# Editing a nanobody against a DUF3303 domain-containing protein

The target, a DUF3303 domain-containing protein from the Terrabacteria group (possibly a single domain of it): MLFHVTHIHSPETCPAHDPEQARATFGKILGSAEEIGVKLVGAWVDGPAHTAYFVVETDSAEKLFDLFYPALDIASAEISPVEDTLALFKRRFAEQKG

The starting nanobody (VHH): QVQLQESGGGLEQPGGSLRLSCATSGVISSDAPMGWYRQAPGKQRELVATFLSSRRIKYADFVEGRFTISRDNAKNTVYLQMNGLRPEDTAVYYCHAFNWDSRSGKYRLYWGQGTQVTVSS

Structure prediction before any mutation:
């Protein structure tokens, strides 16, 4: 199952201003996904909005929390199930041709 | 909806002990991550101890074996036994739960109101 993660932090807690904190939060997330068993599909940042976005694949609430808890120290997060629209439409068009 | 209520905070001397309790209301899986964060004045909220599942526990490095998290599923309560208290443990301690919210269709992190722990220097 795919999950979209929105992580919002304040300017005061922005990890971009602190290389050690950036490594301990976002660096930990990016470096831990494979070990935890979560497929990291993508990660993005909107610096001016102090917002990070992730798309991950897992079937476990434990793995979601284990992956993202370092970022929960400095911000709030919302984690929503999503579907890959492009894959859905590509698969649907292939079925129609078959 | 999940609600969390902390209790057990207070004033203590260095080396003393406190036991925090977090009672839950609403539906939470016994495998849901639950535990404790803290926030000192002017500092970021930081993990103290948490169940990652019914069997897996994570402690922050600064705990250094002084705190023990436990869970009573029959009472829907999570505890933090805090021993060897130090002045730097002074903070508001928040209970958290990470659970599926069927009303919004999202996983959410739920927080309690917090309980103040003060360790005099």
């Amino acid at each position: 199952m795919l999950f979209h993660v929105t992580h919002i932090h304040s300017p005061e807690t922005c990890p971009a201003h602190d290389p050690e904190q950036a490594r301990a939060t976002f660096g930990k997330i990016l470096g831990s996904a494979e070990e935890i068993g979560v497929k990291l599909v993508g990660a993005w940042v909107d610096g001016p909005a102090h917002t990070a976005y992730f798309v991950v694949e897992t079937d476990s609430a434990e793995k979601l929390f284990d992956l993202f808890y370092p970022a929960l120290d400095i911000a709030s997060a919302e984690i929503s199930p999503v579907e890959d629209t492009l894959a859905l439409f590509k698969r649907r068009f292939a079925e129609q041709k078959g | 909806q999940v609600q969390l209520q902390e209790s057990g905070g207070g004033l203590e001397q260095p080396g003393g002990s406190l036991r925090l309790s977090c009672a839950t209301s609403g539906v939470i899986s016994s495998d849901a991550p639950m535990g404790w964060y803290r926030q000192a004045p002017g500092k970021q909220r930081e993990l103290v101890a948490t169940f990652l599942s019914s069997r897996r526990i994570k402690y922050a490095d600064f705990v250094e074996g002084r705190f023990t998290i436990s869970r009573d599923n029959a009472k829907n309560t999570v505890y933090l036994q805090m021993n060897g208290l130090r002045p730097e443990d002074t903070a508001v301690y928040y209970c958290h739960a990470f659970n599926w919210d069927s009303r919004s269709g999202k996983y959410r992190l739920y927080w309690g109101q917090g309980t103040q722990v003060t360790v005099s220097s």

The site spanned a target helix bearing Glu62, Phe65, Asp66 and Tyr69, the following loop around Leu72, and a strand bearing Glu78 and Ile79. The nanobody initially met the helix largely with CDR2 and the strand with CDR3. Numbering runs sequentially along each chain, with no antibody scheme.

All structures and binding effects here were computed, not measured. Each design was made from the best one so far, the current lead, and compared with it.

## 1. Leu109Lys

Leu109Lys was predicted to bind worse and was dropped. The CDR3 leucine had rested against target Leu72, whereas the lysine variant could not be docked with confidence. A charged side chain was probably a poor match for that nonpolar neighbor.

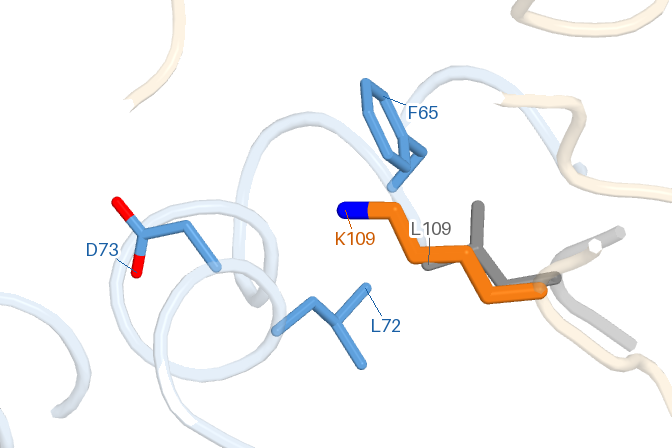
Leu109Lys near target Phe65, Leu72 and Asp73, with the old side chain gray, the new one orange and target residues blue. Here and below, any dashes link polar atoms that lie close in one sampled model; the description keeps to bonds found in a majority of the models.

## 2. Met34Leu

Met34Leu ranked higher and became the current lead. Neither side chain at this CDR1 position kept steady contact with the target, although the binder's Tyr37 now leaned on target Phe65. Position 34 usually faces a nanobody's core, so leucine may have acted indirectly by adjusting nearby residues.

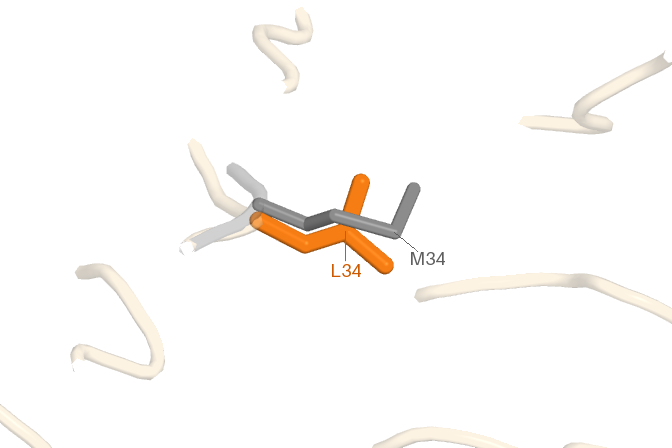
Met34Leu, with no target residue near enough to draw.

## 3. Lys58His

Predicted affinity was about unchanged with Lys58His, so the current lead stayed. In CDR2, histidine preserved lysine's packing against target Tyr69 but lost its salt bridge to target Asp66. Either that ion pair mattered little, or changes elsewhere compensated, such as a new hydrogen bond from binder Arg45 to the target's Leu72 backbone.

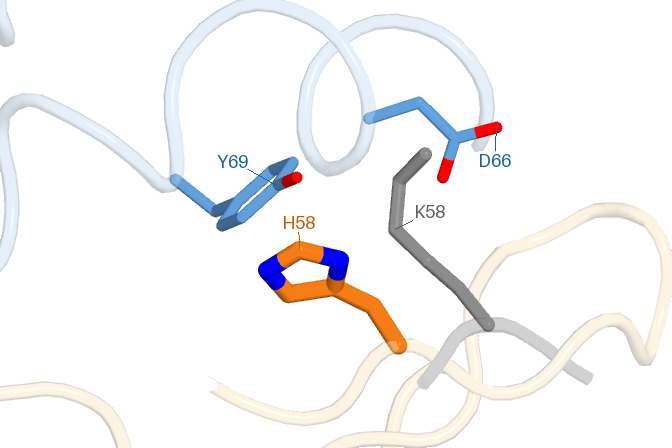
Lys58His beside target Asp66 and Tyr69.

## 4. Ser53Val + Gly105Val

Ser53Val + Gly105Val ranked far lower and was discarded. Binder Ser53 had sat against target Glu62, while Gly105 only grazed target Ser80 and Pro81. No reliable complex emerged. Branched valine could have crowded the glutamate or strained the CDR3 turn, but neither edit was tested alone.

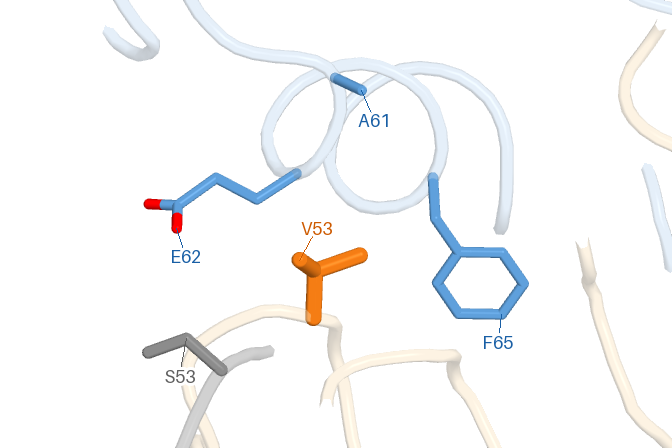
Ser53Val with target Ala61, Glu62 and Phe65.

## 5. Arg56Ser

Arg56Ser was predicted to be harmless, but without a gain it was not kept. The CDR2 arginine had packed against target Glu62 and formed a salt bridge with it; serine hardly reached it. This ion pair seemed dispensable too, perhaps because water competes well for exposed charges.

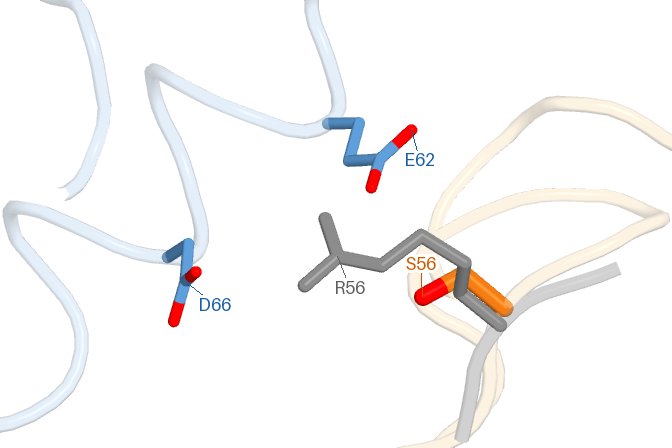
Arg56Ser near target Glu62 and Asp66.

## 6. Lys58Met + Gly105Ala + Tyr107Ser

Predicted affinity fell sharply with Lys58Met + Gly105Ala + Tyr107Ser, and the current lead stood. The binding mode became uncertain. Binder Tyr107 had nestled among target Phe3, Ala61, Leu64 and Ile79, with a backbone hydrogen bond to Ile79. Serine is too small to fill that space, making it a plausible culprit, though the design also removed Lys58's charge and Gly105's flexibility.

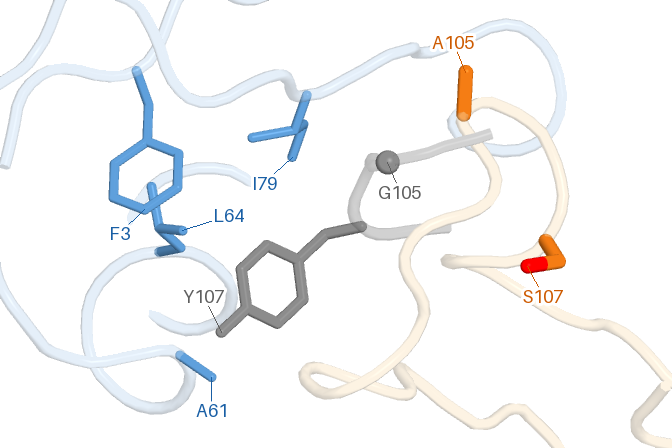
Tyr107Ser and Gly105Ala overlaid on the earlier design's pose, with target Phe3, Ala61, Leu64 and Ile79.

## 7. Trp100Tyr

Trp100Tyr ranked level with the current lead and was not carried forward. Either ring at this CDR3 position lay against target Pro81, although binder Lys106 lost its contact with target Ser80. Proline stacks well on aromatic faces, and the smaller ring apparently sufficed.

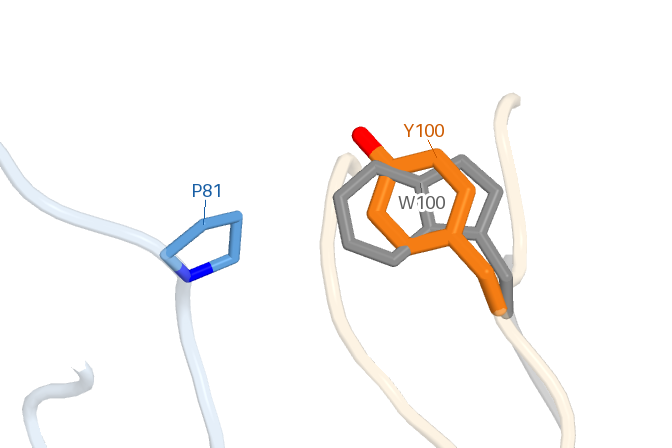
Trp100Tyr against target Pro81.

## 8. Arg56Glu + Phe98Gln + Lys106Glu

Arg56Glu + Phe98Gln + Lys106Glu was predicted to bind much worse and was rejected. It had no dependable pose. Binder Arg56 and Lys106 had paired with target Glu62 and Glu78, so both reversals risked repulsion. Polar glutamine also replaced a ring that had covered target Ala61, Leu64, Phe65 and Ile79. Any of these could have contributed.

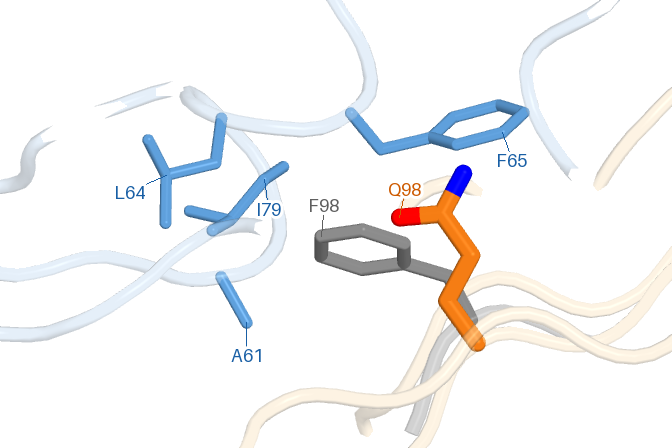
Phe98Gln superimposed on the earlier design's pose, with target Ala61, Leu64, Phe65 and Ile79.

## 9. Leu52Tyr + Arg56Lys

Leu52Tyr + Arg56Lys ranked much lower, leaving the current lead in place. The model could not settle on a complex. Binder Leu52 had fitted against target Glu62, Phe65 and Asp66, where tyrosine may have been too long. Since position 56 had tolerated serine, the charge-preserving lysine seemed the less likely cause.

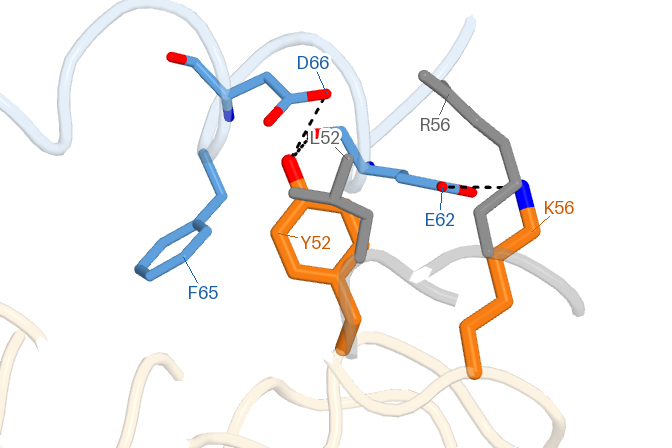
Leu52Tyr and Arg56Lys by target Glu62, Phe65 and Asp66.

## 10. Pro33Leu + Lys106His + Tyr107Ile

The combination Pro33Leu + Lys106His + Tyr107Ile was predicted to be very harmful and was set aside. No trustworthy pose remained. It replaced the CDR1 proline resting on target Phe65, the lysine paired with target Glu78, and the ring lying by target Ile79. Lost packing and charge were both plausible causes, but could not be separated.

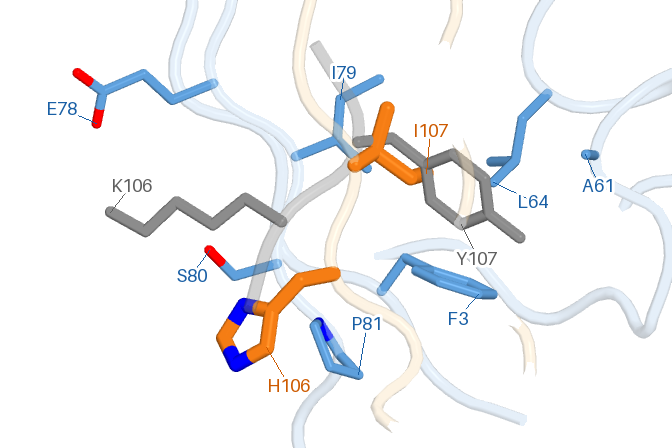
Tyr107Ile and Lys106His with target Phe3, Ala61, Leu64, Glu78, Ile79, Ser80 and Pro81.

## 11. Phe98Leu + Tyr107Phe + Leu109Gly

With Phe98Leu + Tyr107Phe + Leu109Gly, predicted affinity was lower, and the edits were dropped. The nanobody's placement was again doubtful. Binder Phe98 and Tyr107 had shared the patch around target Leu64 and Ile79, while Leu109 only brushed target Phe65, Ile74 and Ala75 in the current lead. Trimming all three may have thinned the packing and loosened CDR3.

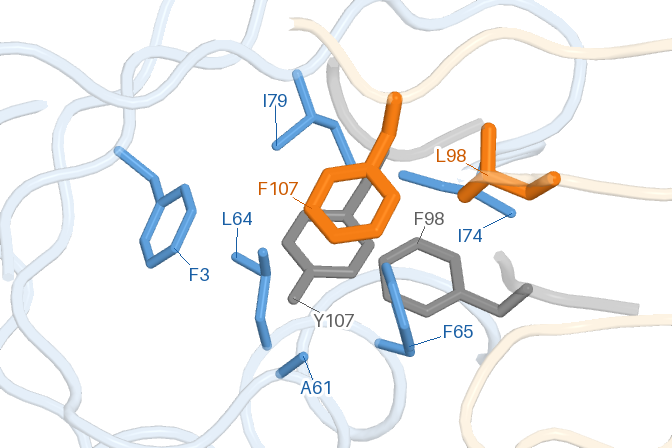
Tyr107Phe and Phe98Leu among target Phe3, Ala61, Leu64, Phe65, Ile74 and Ile79.

## 12. Leu52Phe + Gly105His + Leu109Pro

Leu52Phe + Gly105His + Leu109Pro was predicted to bind better and became the current lead. The pose shifted. Binder position 52 kept target Asp66 but traded Glu62 and Phe65 for Tyr69 and Pro70, good partners for an aromatic ring. Pro109 settled against target Ala75 and may have stiffened CDR3. His105, like glycine, only skimmed target Ser80 and Pro81, so glycine was not essential there. No edit could be credited alone.

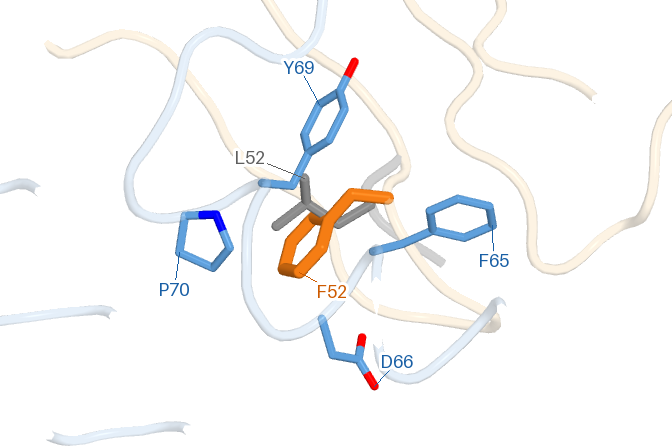
Leu52Phe, with the old binder laid onto the new pose, beside target Phe65, Asp66, Tyr69 and Pro70.

## 13. Ser54Glu + His96Pro

Ser54Glu + His96Pro ranked higher and took over as the current lead. The nanobody moved again. Where binder His96 had touched target Ala75, Pro96 packed against target Tyr69 and Leu72, and its backbone accepted a hydrogen bond from Tyr69. The backbone of binder Gly35 also bonded to that tyrosine.

Glu54 had no steady contact, losing serine's hydrogen bond to target Glu62, which bonded to binder Ser29 instead. Compact proline may have made room for Tyr69, though the glutamate could also have driven the shift.

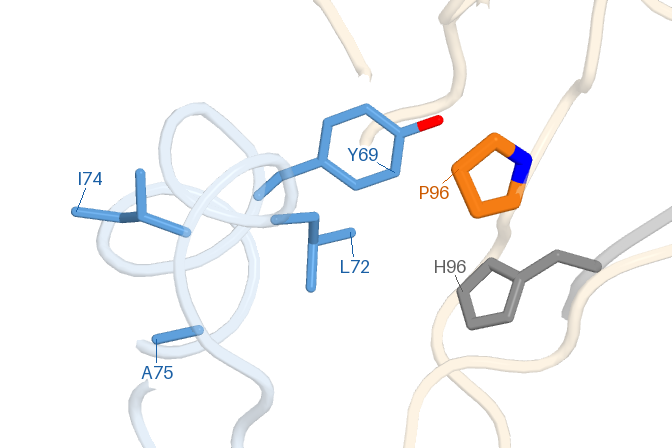
His96Pro with target Tyr69, Leu72, Ile74 and Ala75.

## 14. Phe52Tyr + Pro96Leu

Phe52Tyr + Pro96Leu was predicted to bind far worse and was not kept. In a shifted pose, binder Tyr52 added a hydrogen bond to target Asp66 and packing on Glu62 and Phe65, while binder Arg56 and Lys58 regained salt bridges. However, Leu96 touched target Phe65 in place of Tyr69 and Leu72, and lost the backbone hydrogen bond. The added polar contacts apparently could not replace the fit around Tyr69.

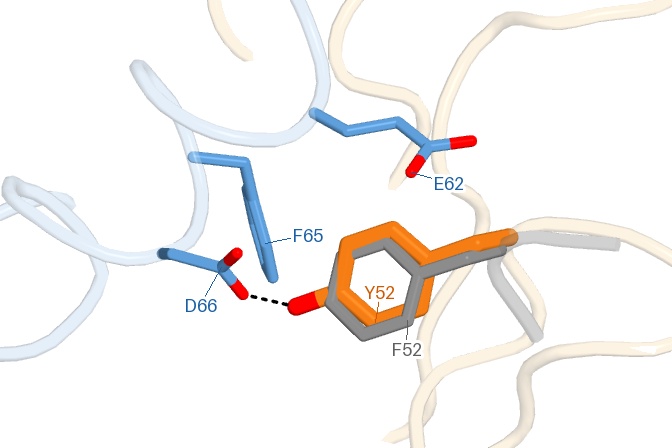
Phe52Tyr, with the old binder placed on the new pose, near target Glu62, Phe65 and Asp66.

## 15. Ser29Thr + Gly35Pro

Predicted affinity was much lower for Ser29Thr + Gly35Pro, so the current lead remained. Binder Thr29 lost serine's hold on target Glu62. Pro35 touched target Tyr69 but, lacking a backbone NH, could not donate a hydrogen bond. Binder Pro96 also lost its bond to Tyr69, and a new one from the Phe98 backbone did not appear to compensate. Either edit may have contributed.

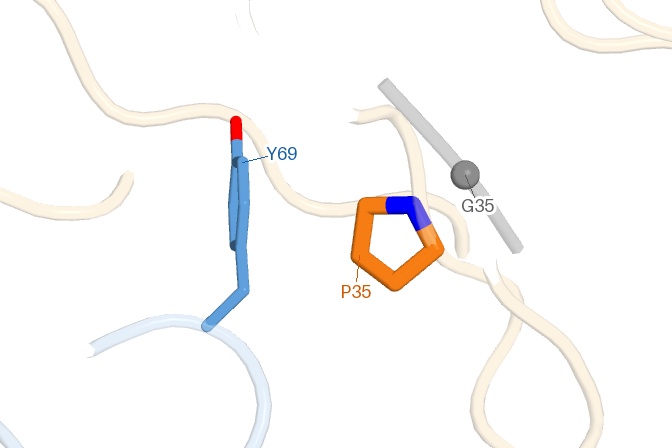
Gly35Pro next to target Tyr69.

## 16. Pro96Lys

Pro96Lys ranked far lower and was discarded. Proline had fitted against target Tyr69 and Leu72, while lysine yielded no convincing complex. This single edit suggested that a long, charged side chain did not suit that snug, largely nonpolar spot.

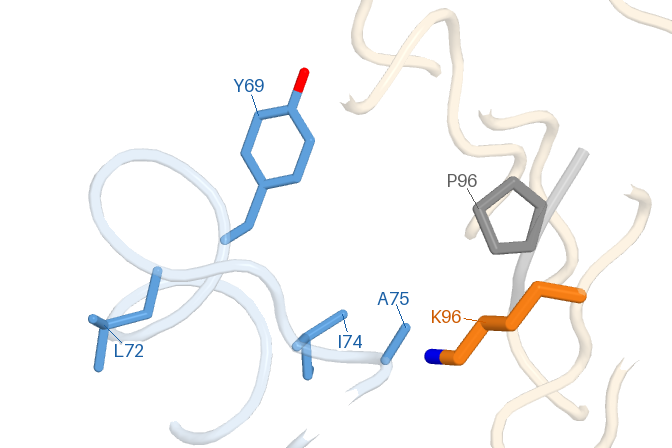
Pro96Lys with target Tyr69, Leu72, Ile74 and Ala75.

## The resulting nanobody and what the target wants

Design 13 was the best overall, ranking far above the start with a confidently predicted interface. It carried Met34Leu + Leu52Phe + Ser54Glu + His96Pro + Gly105His + Leu109Pro.

Its sequence: QVQLQESGGGLEQPGGSLRLSCATSGVISSDAPLGWYRQAPGKQRELVATFFSERRIKYADFVEGRFTISRDNAKNTVYLQMNGLRPEDTAVYYCPAFNWDSRSHKYRPYWGQGTQVTVSS

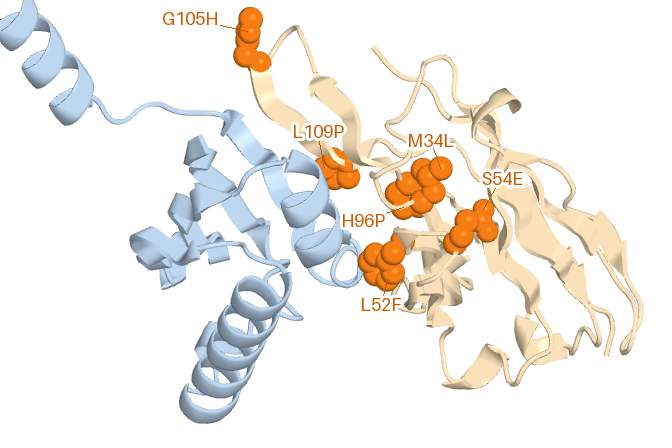
The whole final complex, with the target pale blue, the binder pale orange and side chains that differ from the start as orange spheres.

The predictions favored a close fit around target Tyr69 and Leu72. On the binder, that meant compact Pro96 and Gly35, both offering backbone hydrogen bonds to Tyr69, supported by framework Tyr37 and by Pro109 against Leu72. They also favored aromatic Phe98 and Tyr107 over the nonpolar surface from target Phe65 to Ile79, and a ring at binder position 100 against target Pro81.

Along the target helix, the preferred design used Ser29, Pro33 and Phe52, with Leu34 behind the interface. Its Lys106 paired with target Glu78, though that bridge was never tested alone. The salt bridges from binder positions 56 and 58 were individually dispensable.

The clearest thing to avoid, according to the predictions, was lysine at binder position 96 or 109. Tyrosine at 52, proline at 35, leucine at 96 and nonaromatic residues at 98 or 107 also deserve caution, although each appeared only alongside other edits.